User: The target is a bacterial putative acetyltransferase.

Target sequence: MKKLVIIGAGGFGREVKMLVDQINAVRPTYTFVGFYDDGKEVGTLVNGFPVLGNVADLNAVNEPLVVVLALGNPVYKKNVVTMLTNPLLSFDTLIHPSVIIGNDAVSIGKGTVICAGNIITCNISIHDFVTLNLACTIGHDTILDNFVSLMPGVNVSGEVRLGEGVYVGTGAKIINQLEIGNNTTVGAGAVVSKALPANCTAVGIPAKPIKFHS

Starting binder sequence: MTLRERVREGIKKFAKAEGYEFKDPFFFNAILAYLVEQSMVEGYNKKQVRAFVKQEIKEIVAAQREINQ

Structure prediction before any mutation:
């Protein structure tokens, strides 16, 4: 069985621990060792498991270790992955046993987390370090680029492209045949009915940019 | 005071400091939902929420003036 640690010891980290447990219940795969978190004291117990260090401490690990990012923020996910240079670390994709995945032309990259209740249909490309939180649906011919994060209850229609580092807030809905540019944030509960430019924050029904990033 | 109440008061306070008022209550509530979720996702404490909302409202107001004026 592979040793596994979770980066992020907050609420989502505890949900990813649940995900690991439920994978193991179907087929023993991982030995969970603990958490790494920059905001918690080493030795702090999180549901009975220790915080083992700061994220950078993983660069000093001397054994093979699976690392899972329990992080919602795409910028932080990208920063963490860039900082971790230790070749002993690997980034398995975790998929909850309840997830429905079609058999036709679906690809899923490394370091991706797909939580319970997801439905992923057909002709879908999910790239690296993508987070699909609870109960999302991903429609046909959709592309989720690296570091995309979908919060719980997001519905993505067909023929959608979410650019690198896009964040989609809880319960947002994305209509078919549109693109959301890199690093754009979609606010919770928004309905995206038109393409959105890169590097903005869009909110509401219909979703409209309310600010632009640098 | 709840996180939602804190953010709501912050939106009003910091928009006023920028000489601006969000005229559409639906749009106001969409901004509120965005800021509350981001604060929760980042795990911000009270001081961090205040600083976050202040900076975000400054940027949003500036962008709204260019978009809507």
């Amino acid at each position: 069985m592979k040793k596994l640690v979770i980066i992020g010891a907050g609420g989502f980290g505890r949900e990813v621990k649940m995900l690991v447990d439920q994978i193991n219940a179907v087929r023993p795969t991982y030995t969970f060792v603990g958490f790494y978190d920059d905001g918690k004291e080493v030795g702090t117990l999180v549901n009975g498991f220790p915080v083992l260090g700061n994220v950078a401490d993983l660069n000093a690990v001397n054994e093979p270790l699976v690392v899972v990012l329990a992080l919602g923020n795409p910028v932080y996910k990208k920063n963490v992955v860039t900082m971790l240079t230790n070749p002993l670390l690997s980034f398995d994709t975790l998929i909850h046993p309840s997830v429905i995945i079609g058999n036709d032309a679906v690809s899923i990259g490394k370091g991706t987390v797909i939580c319970a209740g997801n439905i992923i249909t057909c002709n879908i490309s999910i790239h690296d370090f993508v987070t699909l939180n609870l109960a999302c649906t991903i429609g046909h011919d959709t592309i989720l680029d690296n570091f995309v994060s979908l919060m719980p209850g997001v519905n993505v229609s067909g023929e959608v492209r979410l650019g690198e580092g896009v964040y989609v807030g809880t319960g947002a809905k994305i209509i078919n045949q549109l693109e959301i540019g890199n690093n754009t944030t979609v606010g919770a509960g928004a309905v995206v009915s038109k393409a959105l430019p890169a590097n903005c924050t869009a909110v509401g029904i219909p979703a409209k940019p309310i600010k632009f990033h640098s | 005071m709840t996180l939602r109440e804190r953010v709501r008061e912050g939106i009003k306070k910091f928009a006023k400091a920028e000489g601006y008022e969000f005229k559409d209550p639906f749009f106001f509530n969409a901004i509120l939902a965005y800021l509350v979720e981001q604060s929760m996702v980042e795990g911000y404490n009270k001081k961090q929420v205040r600083a976050f909302v202040k900076q975000e409202i400054k940027e949003i107001v500036a962008a709204q003036r260019e978009i809507n004026q």

Advisor: The structures and binding effects discussed here are model predictions, so experiments might show something different.

User: With the starting binder as the reference, what does A30I in its second helix do?

Advisor: A30I is predicted to impair binding severely. The small A30 rests against target V203, and with isoleucine there the binder has no reliably predicted position on the target. The likely reason is too little room for a branched side chain.

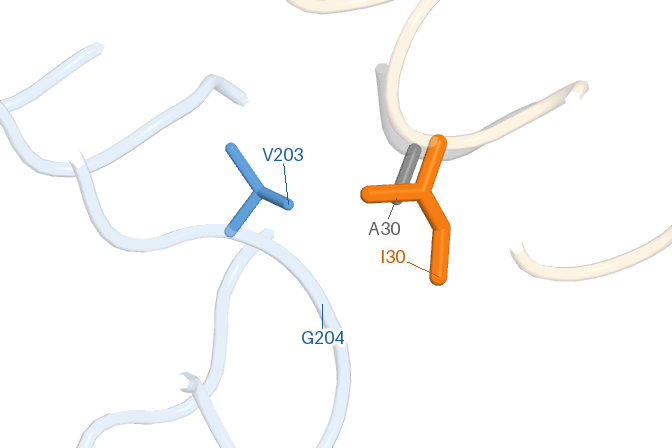
A30I near target V203 and G204, with the old side chain gray, the new one orange and target residues blue. Each close-up shows one of several predicted models, with close polar atoms joined by dashes; some don't hold up in repeat predictions, and the text doesn't count them.

User: What about Q64A, in the third helix?

Advisor: It is predicted to be tolerated, and the reference stays. Q64 hydrogen-bonds to the backbone of target I210, whereas alanine makes no lasting contact, so that bond appears to contribute little.

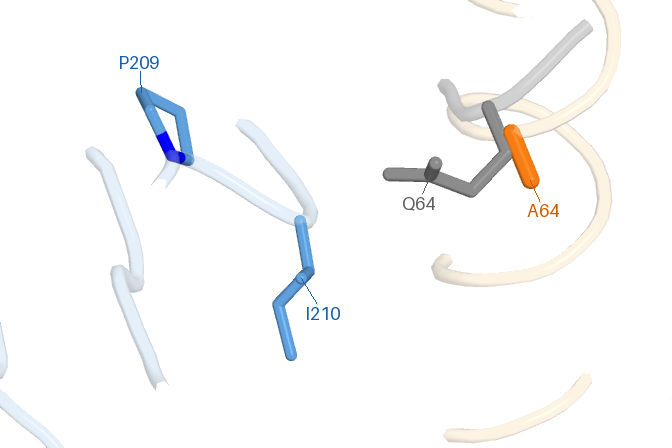
Q64A beside target P209 and I210.

User: How does E37S in the second helix fare?

Advisor: This candidate is far inferior by the score. E37 hydrogen-bonds to target Y167 and T170, including the T170 backbone, and lies against G169 and T170. With serine, no dependable binding arrangement emerges. Serine is probably too short to reach the groups that the carboxylate ties together.

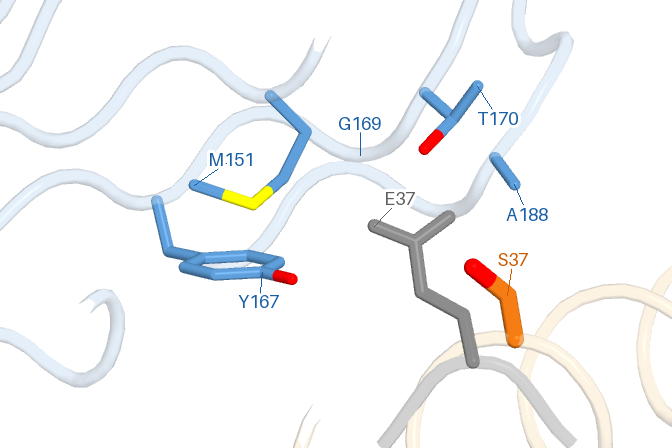
E37S with target M151, Y167, G169, T170 and A188.

User: And I60A in the third helix?

Advisor: I60A is predicted to be very damaging. I60 sits against target I210, and trimming it to alanine leaves the binder's placement uncertain. This suggests that the hydrophobic contact helps anchor the helix.

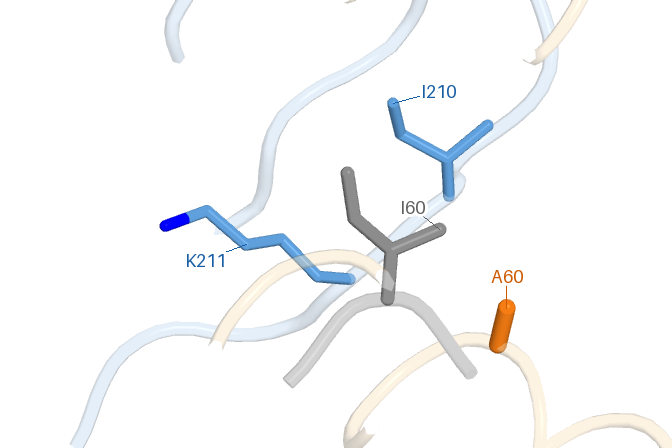
I60A, with the variant overlaid on the earlier design's pose, near target I210 and K211.

User: What happens with E56T in the same helix?

Advisor: It is predicted to diminish binding sharply. E56 forms a salt bridge with target K211, which neutral threonine cannot do, and the candidate has no trustworthy docked position. Losing the charge is a plausible cause, though threonine also suits helices less well.

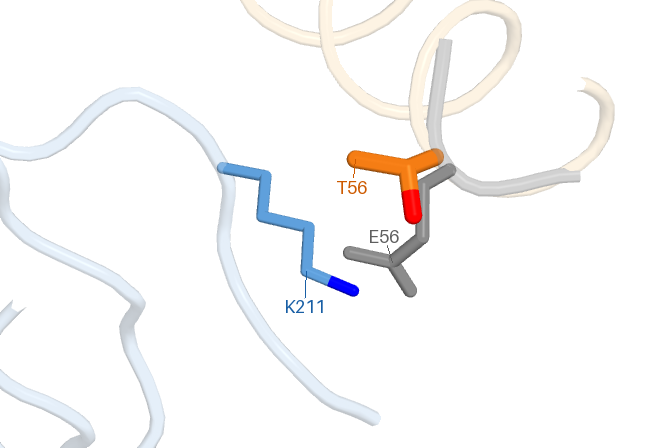
E56T, with the variant overlaid on the earlier design's pose, near target K211.

User: And E56D?

Advisor: E56D is about level by the score, so the reference keeps E56. Aspartate preserves the salt bridge with target K211 and also lies against that lysine. Taken with E56T, this implies that negative charge matters more here than side-chain length.

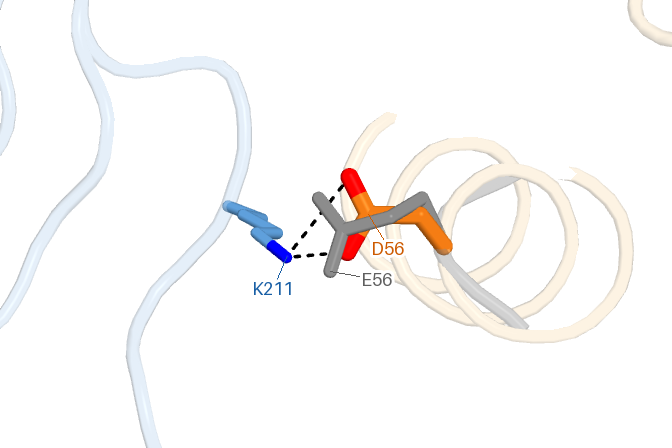
E56D next to target K211.

User: What does Q64R do?

Advisor: Predicted binding is essentially unchanged, and Q64 stays. Arginine gives up the hydrogen bond to the target's I210 backbone and finds no stable partner. Since alanine behaves alike, the interface seems to depend little on this position.

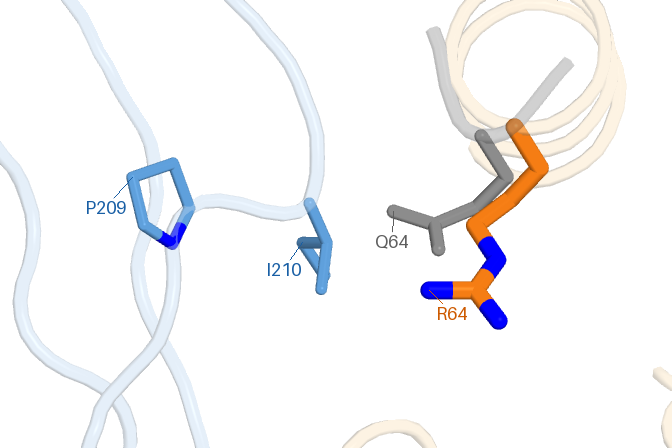
Q64R beside target P209 and I210.

User: How about E42N in the second helix?

Advisor: E42N is predicted to improve binding, and this candidate becomes the reference. E42 hydrogen-bonds to target N73. Asparagine keeps that bond and also settles against target Y76, so the shorter, neutral amide may fit more comfortably beside the aromatic ring.

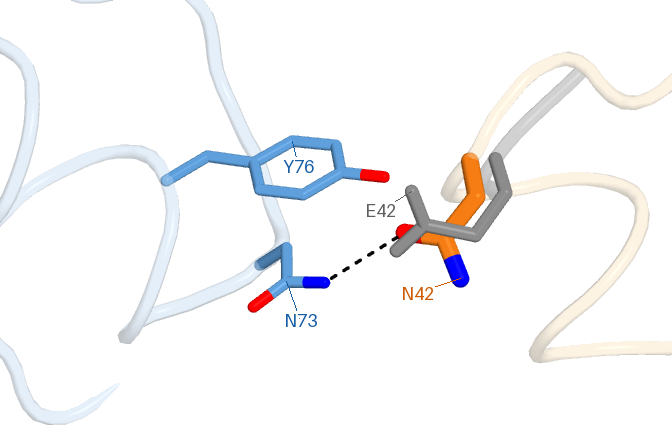
E42N with target N73 and Y76.

User: On that reference, what is the effect of E37R?

Advisor: It is predicted to be highly damaging. The glutamate's hydrogen bonds to target Y167 and T170 vanish, and arginine only grazes target A188. Other contacts shift too: binder D24 gains a salt bridge with target K208, and binder I31 and Y34 meet target I210, while binder Y34, Q38 and V41 lose their packing against target T185, Y167 and G72, respectively. With serine also faring badly, the site appears to need a hydrogen-bond acceptor with glutamate's reach.

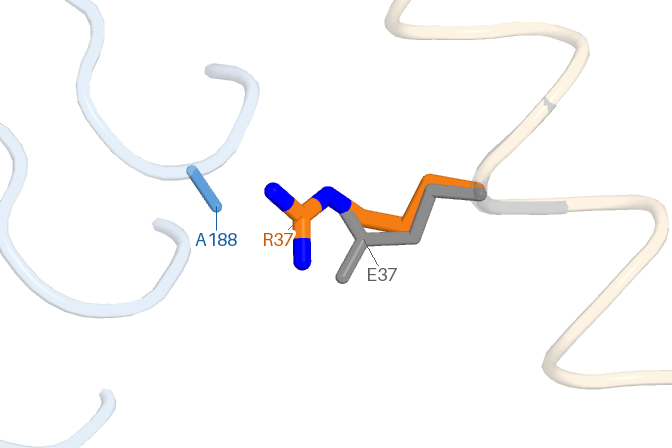
E37R, with the old binder overlaid on the new pose, near target A188.

User: What about I60W?

Advisor: The candidate is far inferior by the score. In the reference, I60 touches target I210 and K211, but tryptophan keeps only I210. Binder I31 gains contact with target I210, while binder A63 leaves target K211 and binder Q64 loses its backbone hydrogen bond. The bulky ring may push the third helix out of place. Alongside I60A, this points to a need for a medium-sized hydrophobic residue.

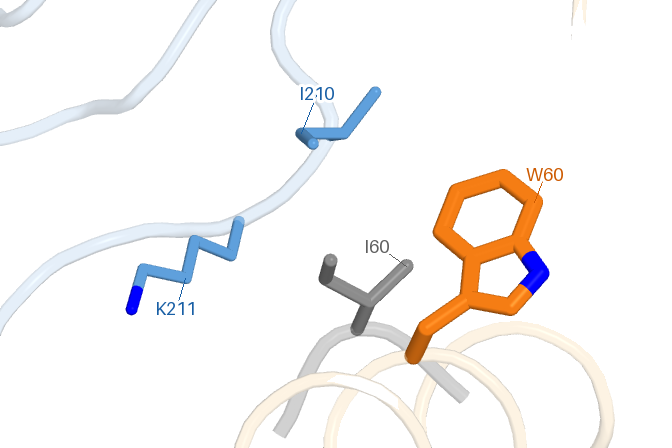
I60W against target I210 and K211.

User: How does Y34W in the second helix compare?

Advisor: Y34W is predicted to impair binding greatly. Y34 lies across target T185, T201 and V203. Tryptophan keeps T201 and V203, loses T185, and reaches target G187, I210 and K211. These contacts alone don't explain the drop, although the larger ring may fit awkwardly.

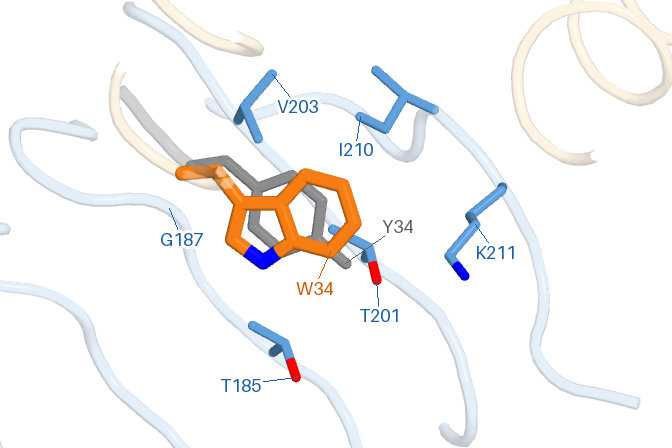
Y34W among target T185, G187, T201, V203, I210 and K211.

User: And F27L, earlier in that helix?

Advisor: This substitution is predicted to be advantageous, and it joins E42N in the reference. F27 presses against target I210, whereas leucine only brushes target V203 and I210. Lighter contact offers no clear explanation for the gain, but a smaller side chain might let its neighbours seat better.

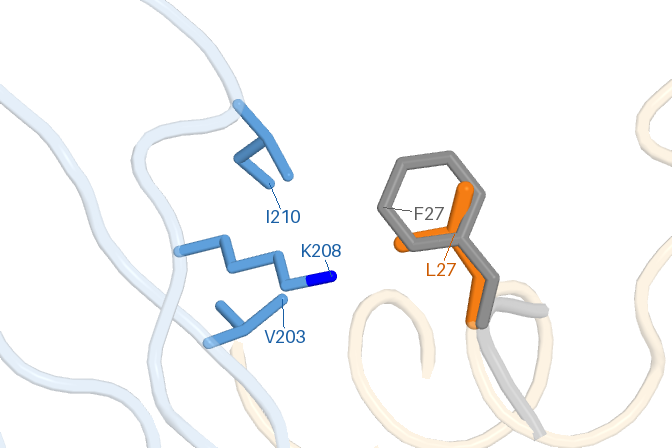
F27L near target V203, K208 and I210.

User: With L27 and N42 in place, what does A30I do?

Advisor: It is again far inferior by the score. This time isoleucine contacts target V203, as alanine does, but binder E37 loses contact with target M151 and binder Q64 loses its bond to the target's I210 backbone. Binder E56 gains packing against target K211. Both A30I candidates are consistent with extra bulk disturbing a close fit.

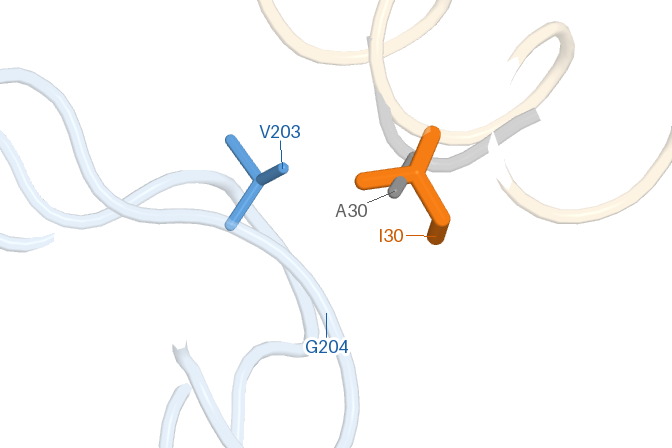
A30I beside target V203 and G204.

User: What happens with V41M in the second helix?

Advisor: V41M is predicted to diminish binding. V41 nestles against target G72 and Y167, and methionine trades these for target M151. Binder E37 exchanges target M151 for A188, binder Y34 gains target G187, and binder N42 loses target Y76. Compact valine probably suits this spot because a longer chain rearranges the surrounding contacts.

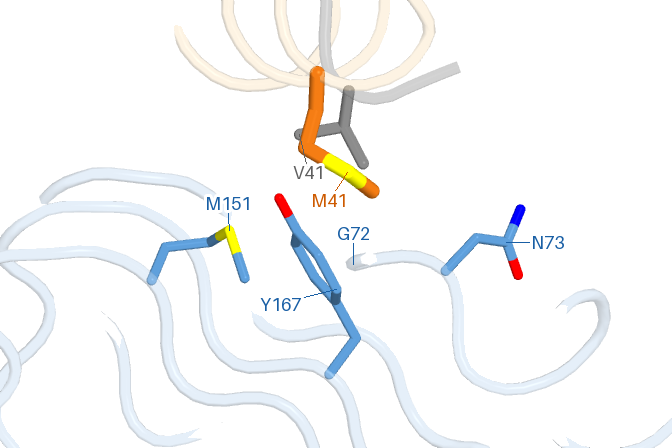
V41M with target G72, N73, M151 and Y167.

User: And Y34S?

Advisor: Y34S is predicted to be strongly damaging. In place of tyrosine's packing against target T185, T201 and V203, serine makes only glancing contact with target G187, A188 and V203. Binder E37 gains target A188, and binder V41 swaps target Y167 for M151. A small polar residue likely leaves this patch poorly covered.

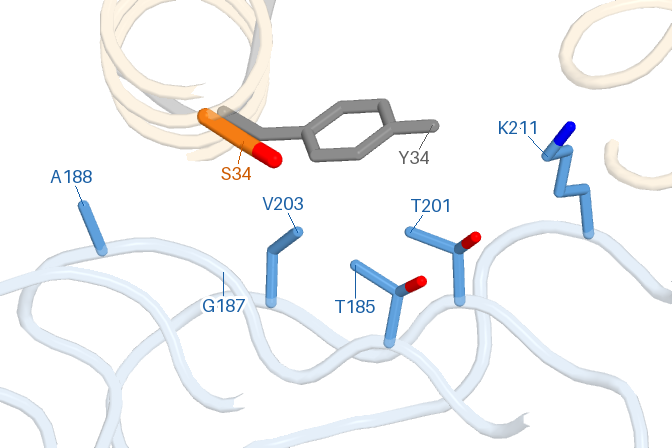
Y34S among target T185, G187, A188, T201, V203 and K211.

User: What does A63Y in the third helix do?

Advisor: It is predicted to boost binding and is carried into the reference. A63 touches only target K211, while tyrosine spreads along target P209, I210, K211 and F212. Binder E56 also gains packing against K211, and binder Q64 loses its apparently dispensable backbone bond. The ring seems to cover a stretch of target strand that alanine cannot reach.

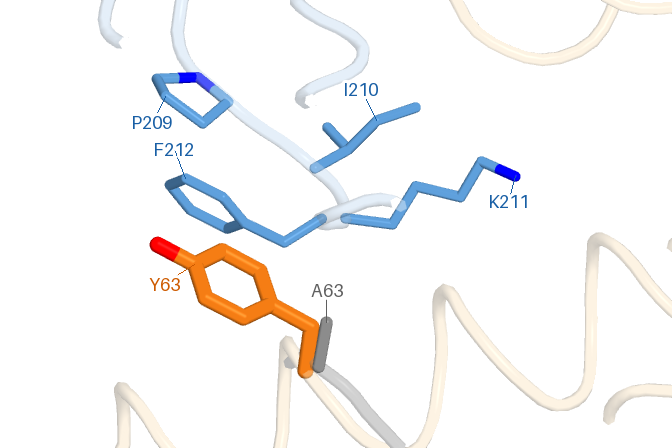
A63Y along target P209, I210, K211 and F212.

User: How does Y34L fare?

Advisor: Y34L is predicted to be tolerated, with no clear gain, so the reference retains Y34. Leucine keeps the contacts with target T201 and V203 but not T185, and binder E56 loses its packing against target K211. Given the tryptophan and serine results, moderate hydrophobic bulk appears to matter more than the aromatic ring or its hydroxyl.

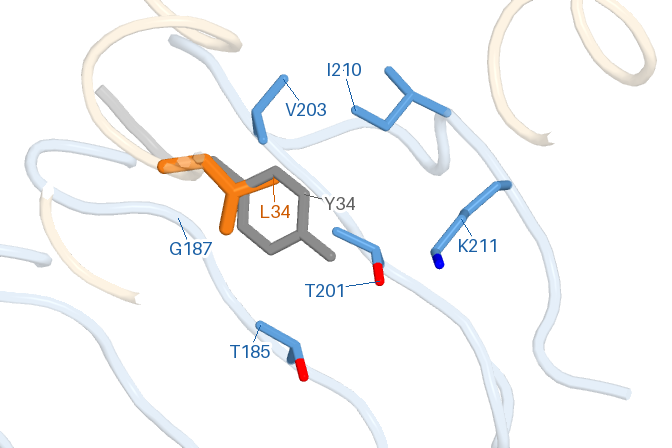
Y34L among target T185, G187, T201, V203, I210 and K211.

User: Which candidate is best overall?

Advisor: The one carrying F27L, E42N and A63Y is far superior to the starting binder by the score, and its interface is predicted with confidence.

Its sequence is: MTLRERVREGIKKFAKAEGYEFKDPFLFNAILAYLVEQSMVNGYNKKQVRAFVKQEIKEIVAYQREINQ

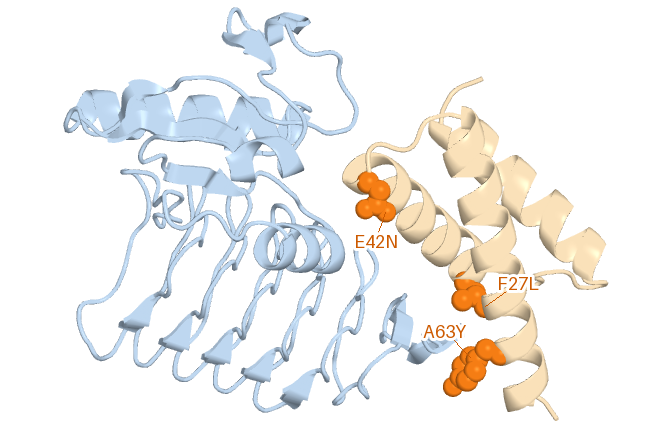
The whole final complex, with the target pale blue, the binder pale orange and the side chains changed by F27L, E42N and A63Y as orange spheres.

User: What does this target want from a binder?

Advisor: On the binder's second helix, the predictions favor glutamate at 37 to hydrogen-bond with target Y167 and T170, a small alanine at 30 against target V203, and tyrosine or leucine at 34 over target T201 and V203. They also prefer leucine to phenylalanine at 27, compact valine at 41, and neutral asparagine at 42 beside target N73 and Y76.

On the third helix, they favor an acidic residue at 56 for target K211, isoleucine at 60 against target I210 and K211, and tyrosine at 63 along target P209 to F212. Binder E59 also forms a salt bridge with K211, though no candidate tests it, and position 64 accepts quite different side chains.

The changes they count against are extra bulk at 30, serine or arginine at 37, methionine at 41, neutral threonine at 56, and either very small residues or tryptophan at 34 and 60.